Q: The target is a WYL domain-containing protein from Brevibacillus laterosporus, possibly a single domain of it: MDWLINSEQNGKNLVPFVVELTRDGTRQAKSILDLVRVVEERCDGTGWIDTRIPRTEIPFYAELVWNLGMEAMAKEPQELISYVREKIKKMAEHYQ

The starting design is an 83-residue minibinder: SEREEFLEEVRKIAEYYAEKQRERLREIFKKNGYSEEDFEEALEAFVERQVRAAEEFLSVEEAEKTIENAMRDYVKLYEKALQ

Co-folded model of the target and the binder:
């Protein structure tokens, strides 16, 4: 079919979204509507996400990762990691 | 099929609530230097996420309430995140 013709318009500005999840993180992510369909689970109950997202939605996904706290570790994209690092910095300053 | 009809109904609901907030979101994205194309892509991604998750809804009524709340929360998130 014609998806080669459509891939240019559908693939613009997509970036990798890669996250490692603890067992608890996997359970929590599966309860989040925006993540449930992209969470993969391992035999030991840990999980991962490896999908592509629009760059413009990095803040949205970064907030989801932030809400999972220490149960999630974002590996990509770097702009998302930087967003989370900035929130950590601001939170640390708040409690100084 | 019933499944295909349900997915199409979810899409229509998502598009309806996205349209209600379209201009507010456009303004937020524009204010923060995003192009019109970036904005349109983000709205399309919102709709596709609701359709992707459609099997999680028990009914059209549940879908409508959940999606309305999701769009409201999405707007609030971008209002805070892009400051």
């Amino acid at each position: 079919m014609d998806w080669l013709i459509n891939s240019e318009q559908n693939g613009k500005n997509l970036v990798p979204f890669v996250v490692e999840l603890t067992r608890d993180g996997t359970r929590q992510a599966k309860s989040i509507l925006d993540l449930v369909r992209v969470v993969e689970e391992r035999c030991d109950g840990t999980g991962w996400i490896d999908t592509r997202i629009p760059r413009t939605e990095i803040p949205f996904y970064a907030e989801l990762v932030w809400n999972l706290g220490m149960e999630a570790m974002a590996k990509e994209p770097q702009e998302l990691i930087s967003y989370v690092r900035e929130k950590i910095k601001k939170m640390a300053e708040h409690y100084q | 099929s019933e499944r295909e009809e349900f997915l199409e109904e979810v899409r229509k609901i998502a598009e309806y609530y996205a349209e209600k907030q379209r201009e507010r979101l456009r303004e937020i994205f524009k204010k923060n230097g995003y192009s019109e194309e970036d904005f349109e892509e983000a709205l399309e991604a919102f709709v596709e996420r609701q359709v992707r998750a459609a099997e999680e809804f028990l009914s059209v009524e549940e879908a409508e309430k959940t999606i309305e709340n999701a769009m409201r929360d999405y707007v609030k998130l971008y209002e805070k995140a892009l400051q």

Where do they meet?

A: The binder's second and third helices lie against a mostly helical site. It includes the target's loop residues Leu33, Asp34, Val36 and Arg37, its helical stretch from Thr56 to Leu64, and its Tyr83. All structures and outcomes here are computed, with no experimental confirmation. Each step makes one mutation in the working design, the best binder so far.

Q: The binder's Gln50, in the second helix, grazes the target's Asp34. What is the predicted outcome of mutating glutamine 50 to methionine?

A: Improved binding, so the mutation is kept. Met50 packs against the target's Leu33, probably a good match for its nonpolar side chain. Among other shifts, the binder's Arg49 leaves the target's Phe60 and gains a hydrogen bond to its Tyr61.

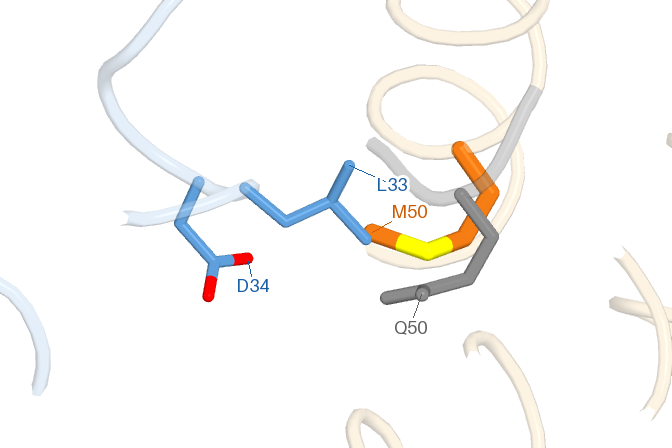
Glutamine 50 to methionine near the target's Leu33 and Asp34, with the old side chain gray, the new one orange and target residues blue. The close-ups each come from a single predicted structure, whose polar contacts are dashed; the discussion ignores those that don't recur across predictions.

Q: Thr66, in the binder's third helix, only brushes the target's Leu33. If the working design acquires threonine 66 to lysine, which way should binding move?

A: Sharply upward in the prediction, and the lysine stays. It too only brushes Leu33, so contacts don't explain the gain. Lysine may suit the helix better than threonine, which branches close to the backbone.

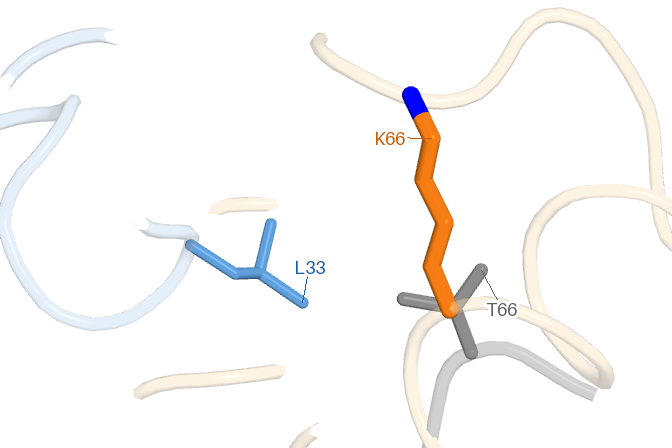
Threonine 66 to lysine, with the target's Leu33.

Q: The binder's Glu56, in the second helix, rests on the target's Leu33 and Val36 and forms a salt bridge with its Arg37. After glutamate 56 to histidine, how does the binder compare?

A: It is predicted to bind far worse, and it can no longer be placed reliably on the target. Histidine lacks the negative charge that presumably holds Arg37.

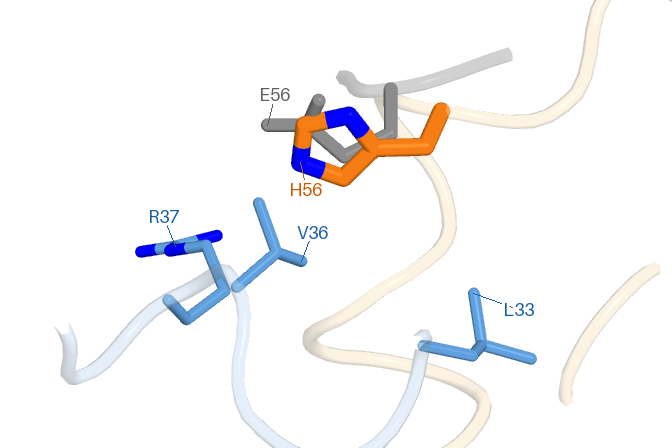
Glutamate 56 to histidine, with the target's Leu33, Val36 and Arg37.

Q: The binder's Lys80, in the third helix, lies against the target's Glu63. Say we make lysine 80 to serine. Gain, loss or no real change?

A: A predicted loss. Serine scarcely reaches the target's Glu63 and Tyr83, and the binder's Glu41 comes off the target's Thr56. Lysine's length, and perhaps its charge, seem useful beside the acidic Glu63.

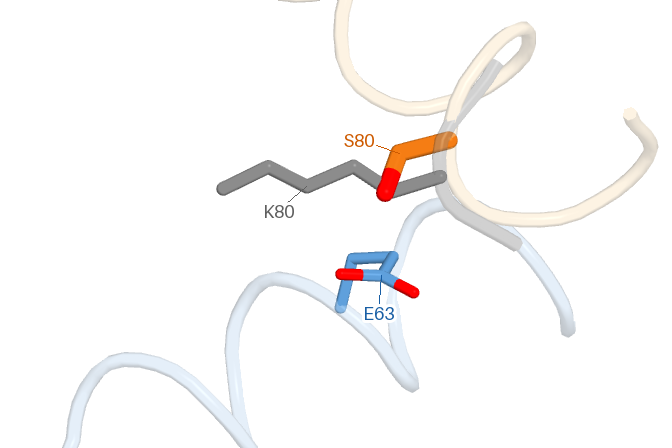
Lysine 80 to serine, with the target's Glu63.

Q: Ala42, in the binder's second helix, lightly touches the target's Thr56 and Glu57. What outcome is expected from alanine 42 to glycine?

A: Severely impaired binding is expected. Glycine keeps only a faint contact with Glu57, and the binder's Glu41 again leaves Thr56. Losing the methyl group may leave a gap and loosen the helix.

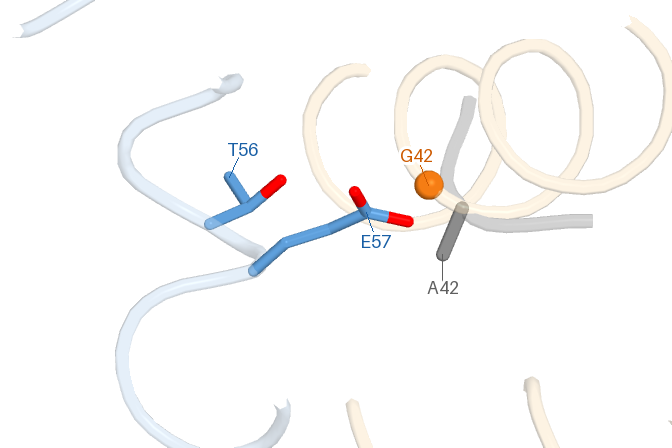
Alanine 42 to glycine, with the target's Thr56 and Glu57.

Q: The binder's Tyr78, in the third helix, hydrogen-bonds to the backbone of the target's Thr56 and packs on its Pro59 and Phe60. Where would tyrosine 78 to leucine take binding?

A: Probably nowhere; the prediction stays flat, and the working design is unchanged. Leucine retains only the Phe60 contact. The binder's Tyr34 settles on the target's Thr56 as its Glu41 leaves, and its Arg49 loses the bond to the target's Tyr61. The tyrosine's hydrogen bond appears dispensable.

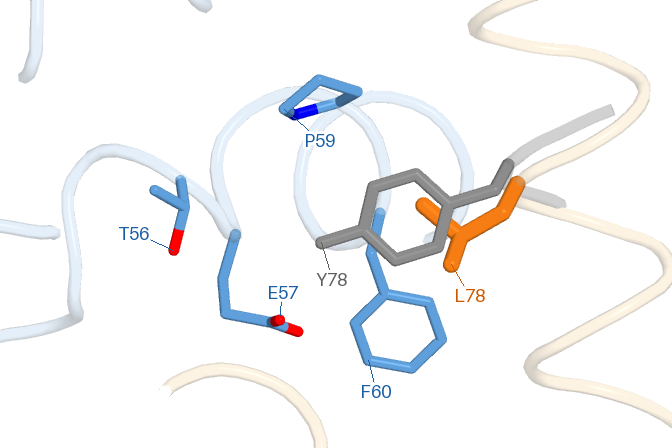
Tyrosine 78 to leucine, with the target's Thr56, Glu57, Pro59 and Phe60.

Q: Back to the binder's Ala42, just touching the target's Thr56 and Glu57. How does alanine 42 to leucine compare with the working design?

A: Its modelled binding is much weaker. Leucine packs on both residues, and the backbone of the binder's Ala81 gains a hydrogen bond to the target's Tyr83. But the hydrogen bonds from binder Arg49 to target Tyr61 and from binder Tyr74 to target Glu57 disappear. With glycine also costly, the space seems sized for alanine.

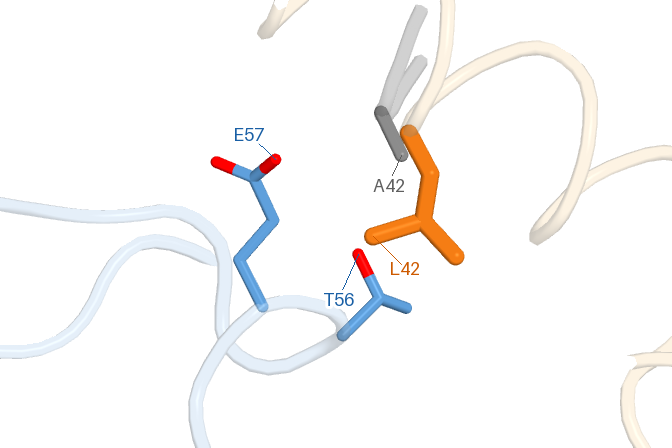
Alanine 42 to leucine, with the target's Thr56 and Glu57.

Q: The binder's Tyr78 still bonds to the target's Thr56 backbone and covers its Pro59 and Phe60. Is tyrosine 78 to phenylalanine a gain, a loss or neither?

A: A computed gain, and it joins the working design. Phe78 gives up the hydrogen bond, keeps Pro59 and Phe60, and adds packing on the target's Glu57. The ring probably covers this patch more fully than leucine and sits better without a hydroxyl.

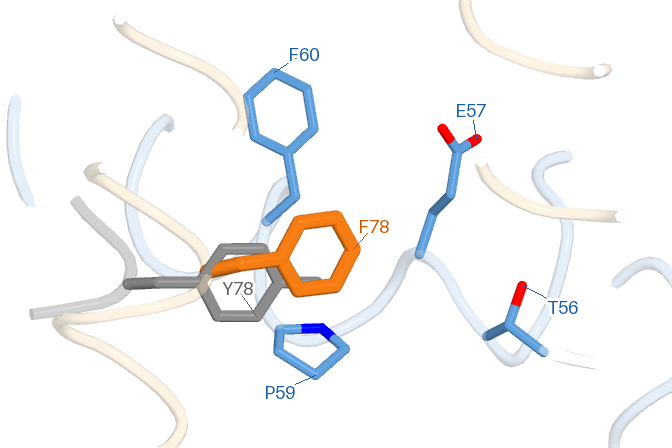
Tyrosine 78 to phenylalanine, with the target's Thr56, Glu57, Pro59 and Phe60.

Q: The binder's Arg49, in the second helix, forms salt bridges with the target's Asp34 and Glu57 and a hydrogen bond with its Tyr61. What is predicted for arginine 49 to alanine?

A: Greatly impaired binding, with no dependable placement on the target. Alanine has neither the reach nor the charge to link those acidic side chains, which likely removes an anchor.

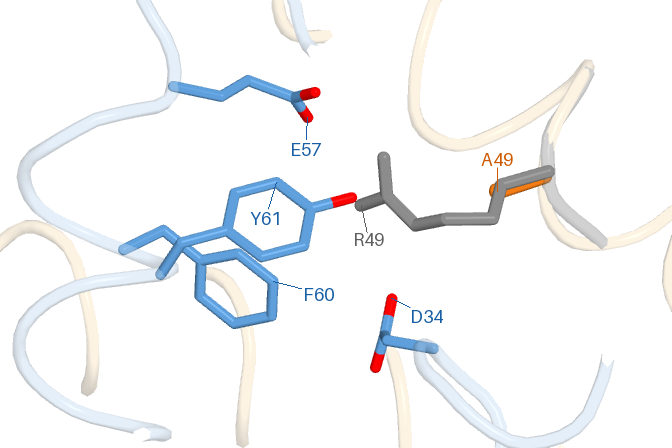
Arginine 49 to alanine, laid onto the working design's pose, with the target's Asp34, Glu57, Phe60 and Tyr61.

Q: The binder's Glu41, in the second helix, now rests on the target's Gly11. Which way would glutamate 41 to serine move binding?

A: Predicted binding holds level, so Glu41 stays. Serine just skims the target's Asn10 and Thr56, which suggests that the glutamate's contact adds little.

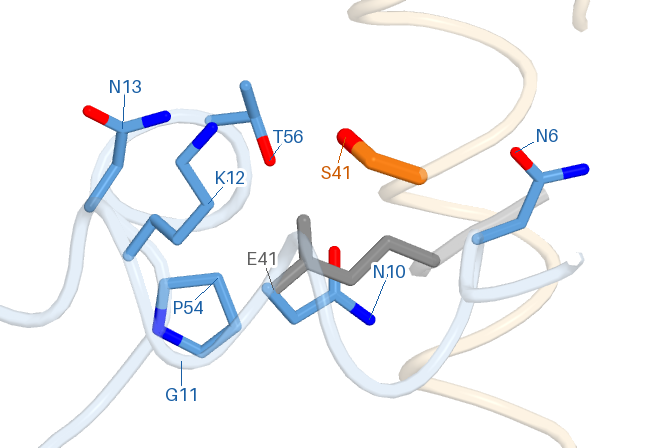
Glutamate 41 to serine, with target residues including Asn10, Gly11 and Thr56.

Q: Gly33, in a binder loop, has no lasting contact with the target. How does the binder compare after glycine 33 to serine?

A: It is expected to bind comparably, and the mutation is set aside. Serine makes no lasting contact either, so this position probably lies outside the interface.

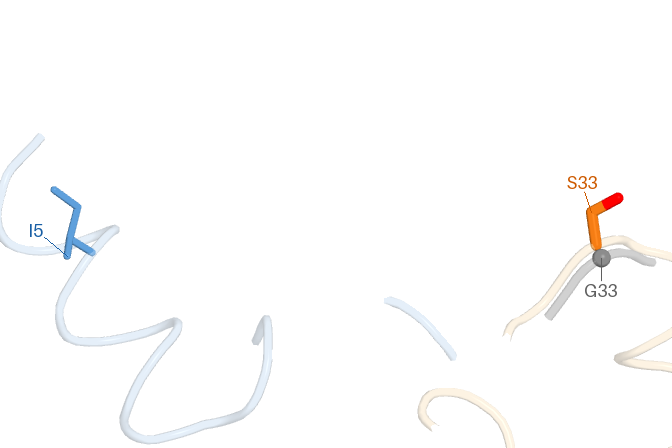
Glycine 33 to serine, with the target's Ile5.

Q: Again the binder's Arg49, which links the target's Asp34, Glu57 and Tyr61. Say we make arginine 49 to methionine. Gain, loss or no real change?

A: A large predicted loss, and the binder's position becomes uncertain. Methionine is long but uncharged, so length alone apparently cannot satisfy this polar site.

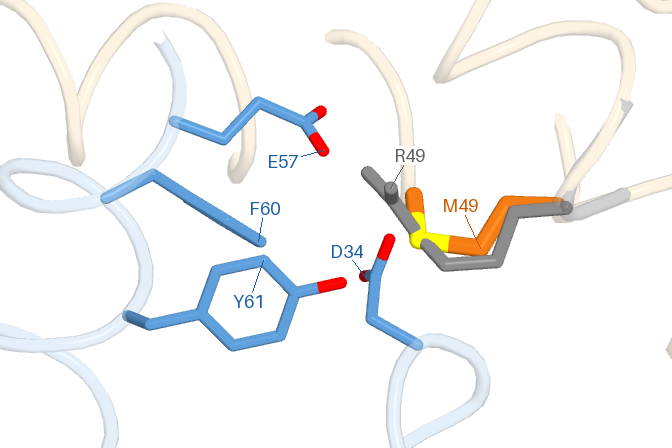
Arginine 49 to methionine, laid onto the working design's pose, with the target's Asp34, Glu57, Phe60 and Tyr61.

Q: The binder's Tyr34, in a loop, grazes the target's Thr56 and Pro59. What is the outcome of tyrosine 34 to methionine?

A: Essentially unchanged binding in the model, so Tyr34 remains. Methionine brushes only Thr56, and the ring seems to matter little at this edge.

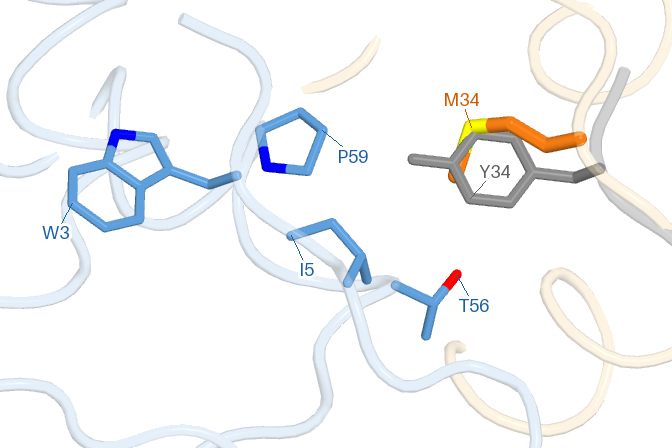
Tyrosine 34 to methionine, with target residues including Thr56 and Pro59.

Q: With the binder's Arg49 still engaging the target's Asp34, Glu57 and Tyr61, where would arginine 49 to histidine send binding?

A: Steeply downward, by the prediction, and no trustworthy arrangement emerges. Histidine can hydrogen-bond, but it is shorter and mostly neutral. Alongside alanine and methionine, it suggests that the site needs arginine's reach and positive charge together.

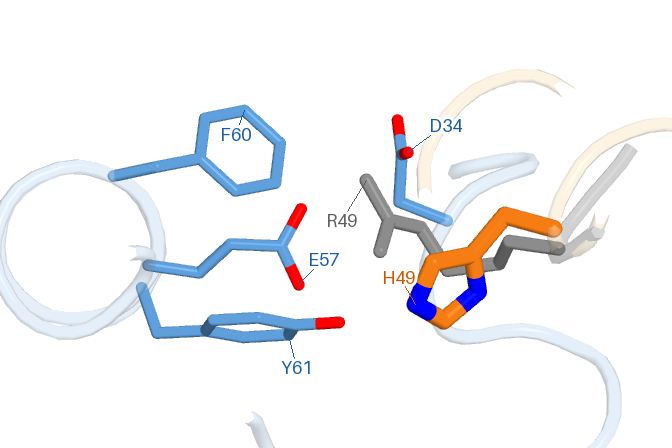
Arginine 49 to histidine, laid onto the working design's pose, with the target's Asp34, Glu57, Phe60 and Tyr61.

Q: Leu82, near the end of the binder's third helix, packs against the target's Pro59. How does leucine 82 to tyrosine compare with the working design?

A: It is predicted to bind far worse. Tyrosine still packs on Pro59, so the contacts offer no explanation. Its larger, more polar side chain may fit poorly.

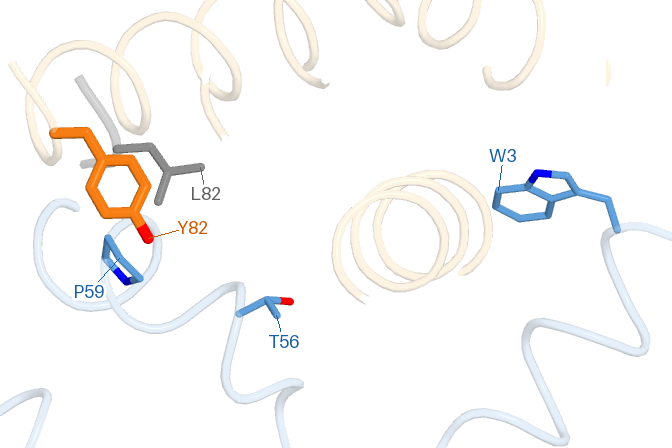
Leucine 82 to tyrosine, with the target's Trp3, Thr56 and Pro59.

Q: The binder's Tyr34 still lightly touches the target's Thr56 and Pro59. Is tyrosine 34 to phenylalanine a gain, a loss or neither?

A: No real change is predicted, and it is not adopted. Phenylalanine holds no steady contact with the target, another sign that this position contributes little.

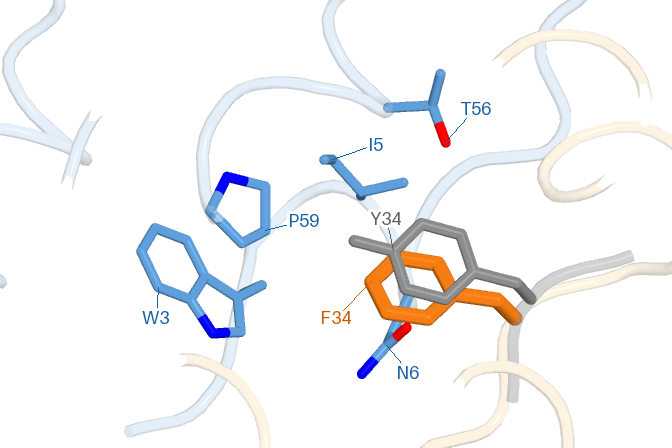
Tyrosine 34 to phenylalanine, with target residues including Thr56 and Pro59.

Q: Ala81, in the binder's third helix, sits against the target's Pro59 and Tyr83. What outcome is expected from alanine 81 to methionine?

A: Predicted binding is badly impaired. Methionine keeps both contacts and reaches the target's Glu63, but the binder's Leu77, Phe78 and Lys80 lose their packing on the target's Leu64, Glu57 and Glu63, respectively. The extra bulk probably props the helix away.

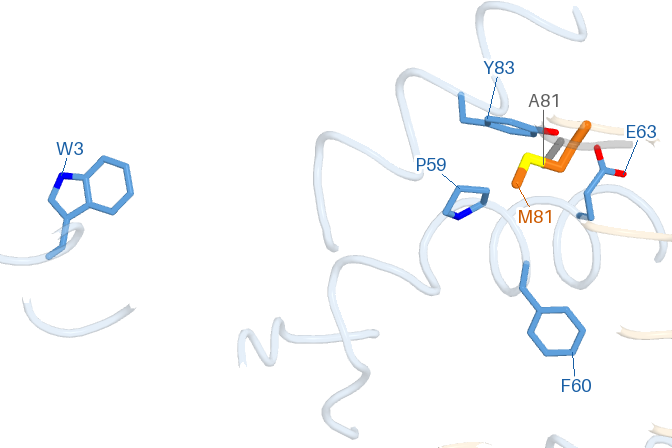
Alanine 81 to methionine, with target residues including Pro59, Glu63 and Tyr83.

Q: The binder's Arg52, in the second helix, makes a backbone hydrogen bond with the target's Arg37. Which way would arginine 52 to glutamine move binding?

A: Computed binding stays about flat, and Arg52 is retained. Glutamine makes the same bond, presumably because a backbone contact depends little on the side chain.

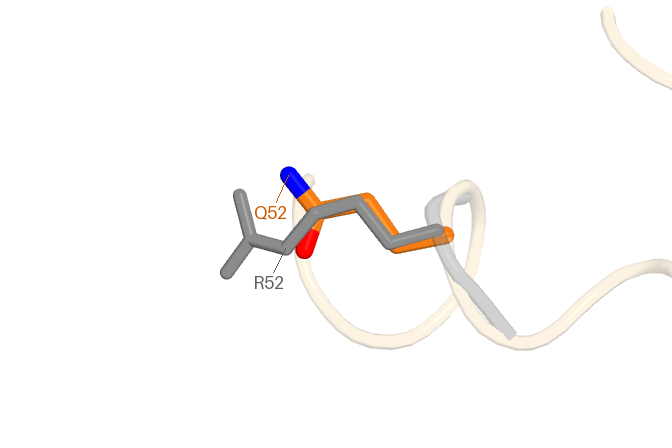
Arginine 52 to glutamine, with no target residue close enough to be drawn.

Q: The binder's Lys66 only skims the target's Leu33. How does the binder compare after lysine 66 to isoleucine?

A: It is expected to bind worse. Isoleucine also skims Leu33, and the binder's Ala45 gains packing on the target's Glu57, so contacts don't account for the drop. Like threonine, isoleucine is uncharged and branches near the backbone, and either feature could explain lysine's advantage.

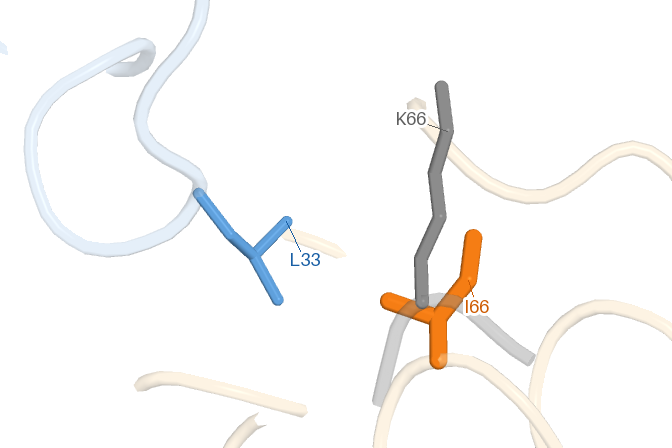
Lysine 66 to isoleucine, with the target's Leu33.

Q: Which design is best overall?

A: The one carrying glutamine 50 to methionine, threonine 66 to lysine and tyrosine 78 to phenylalanine. It is predicted to bind far better than the start, with a confidently modelled interface.

Its sequence is: SEREEFLEEVRKIAEYYAEKQRERLREIFKKNGYSEEDFEEALEAFVERMVRAAEEFLSVEEAEKKIENAMRDYVKLFEKALQ

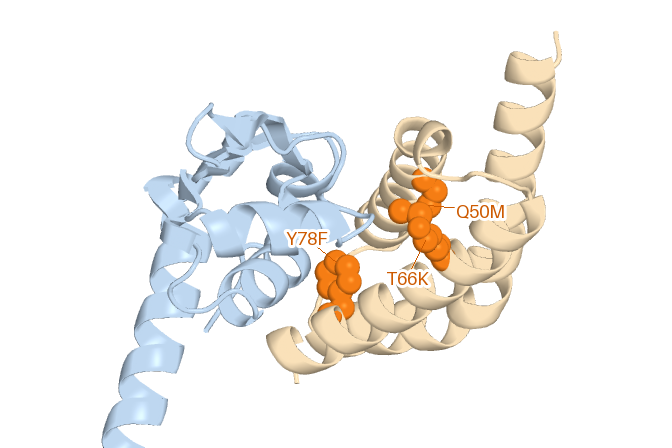
The whole final complex, with the target pale blue, the binder pale orange and the side chains that differ from the start as orange spheres.

Q: What does this target want from a binder?

A: The predictions favor charged anchors flanked by nonpolar packing. The binder's Arg49 spans the target's Asp34, Glu57 and Tyr61, and its Glu56 pairs with the target's Arg37. Methionine at binder position 50 suits the target's Leu33, while phenylalanine at 78 and leucine at 82 suit the patch around the target's Pro59. The binder's Tyr74 and Leu77 also pack on the target's Phe60, though neither was varied.

They also favor lysine at binder position 80, beside the target's Glu63, lysine at 66 for less clear reasons, and alanine at 42 and 81. Binder positions 33, 34, 41 and 52 tolerate the replacements tried. What they disfavor is removing the anchors' charges, shortening Lys80, putting glycine at 42, or adding bulk at 42, 81 or 82, even when the larger residue makes new contacts.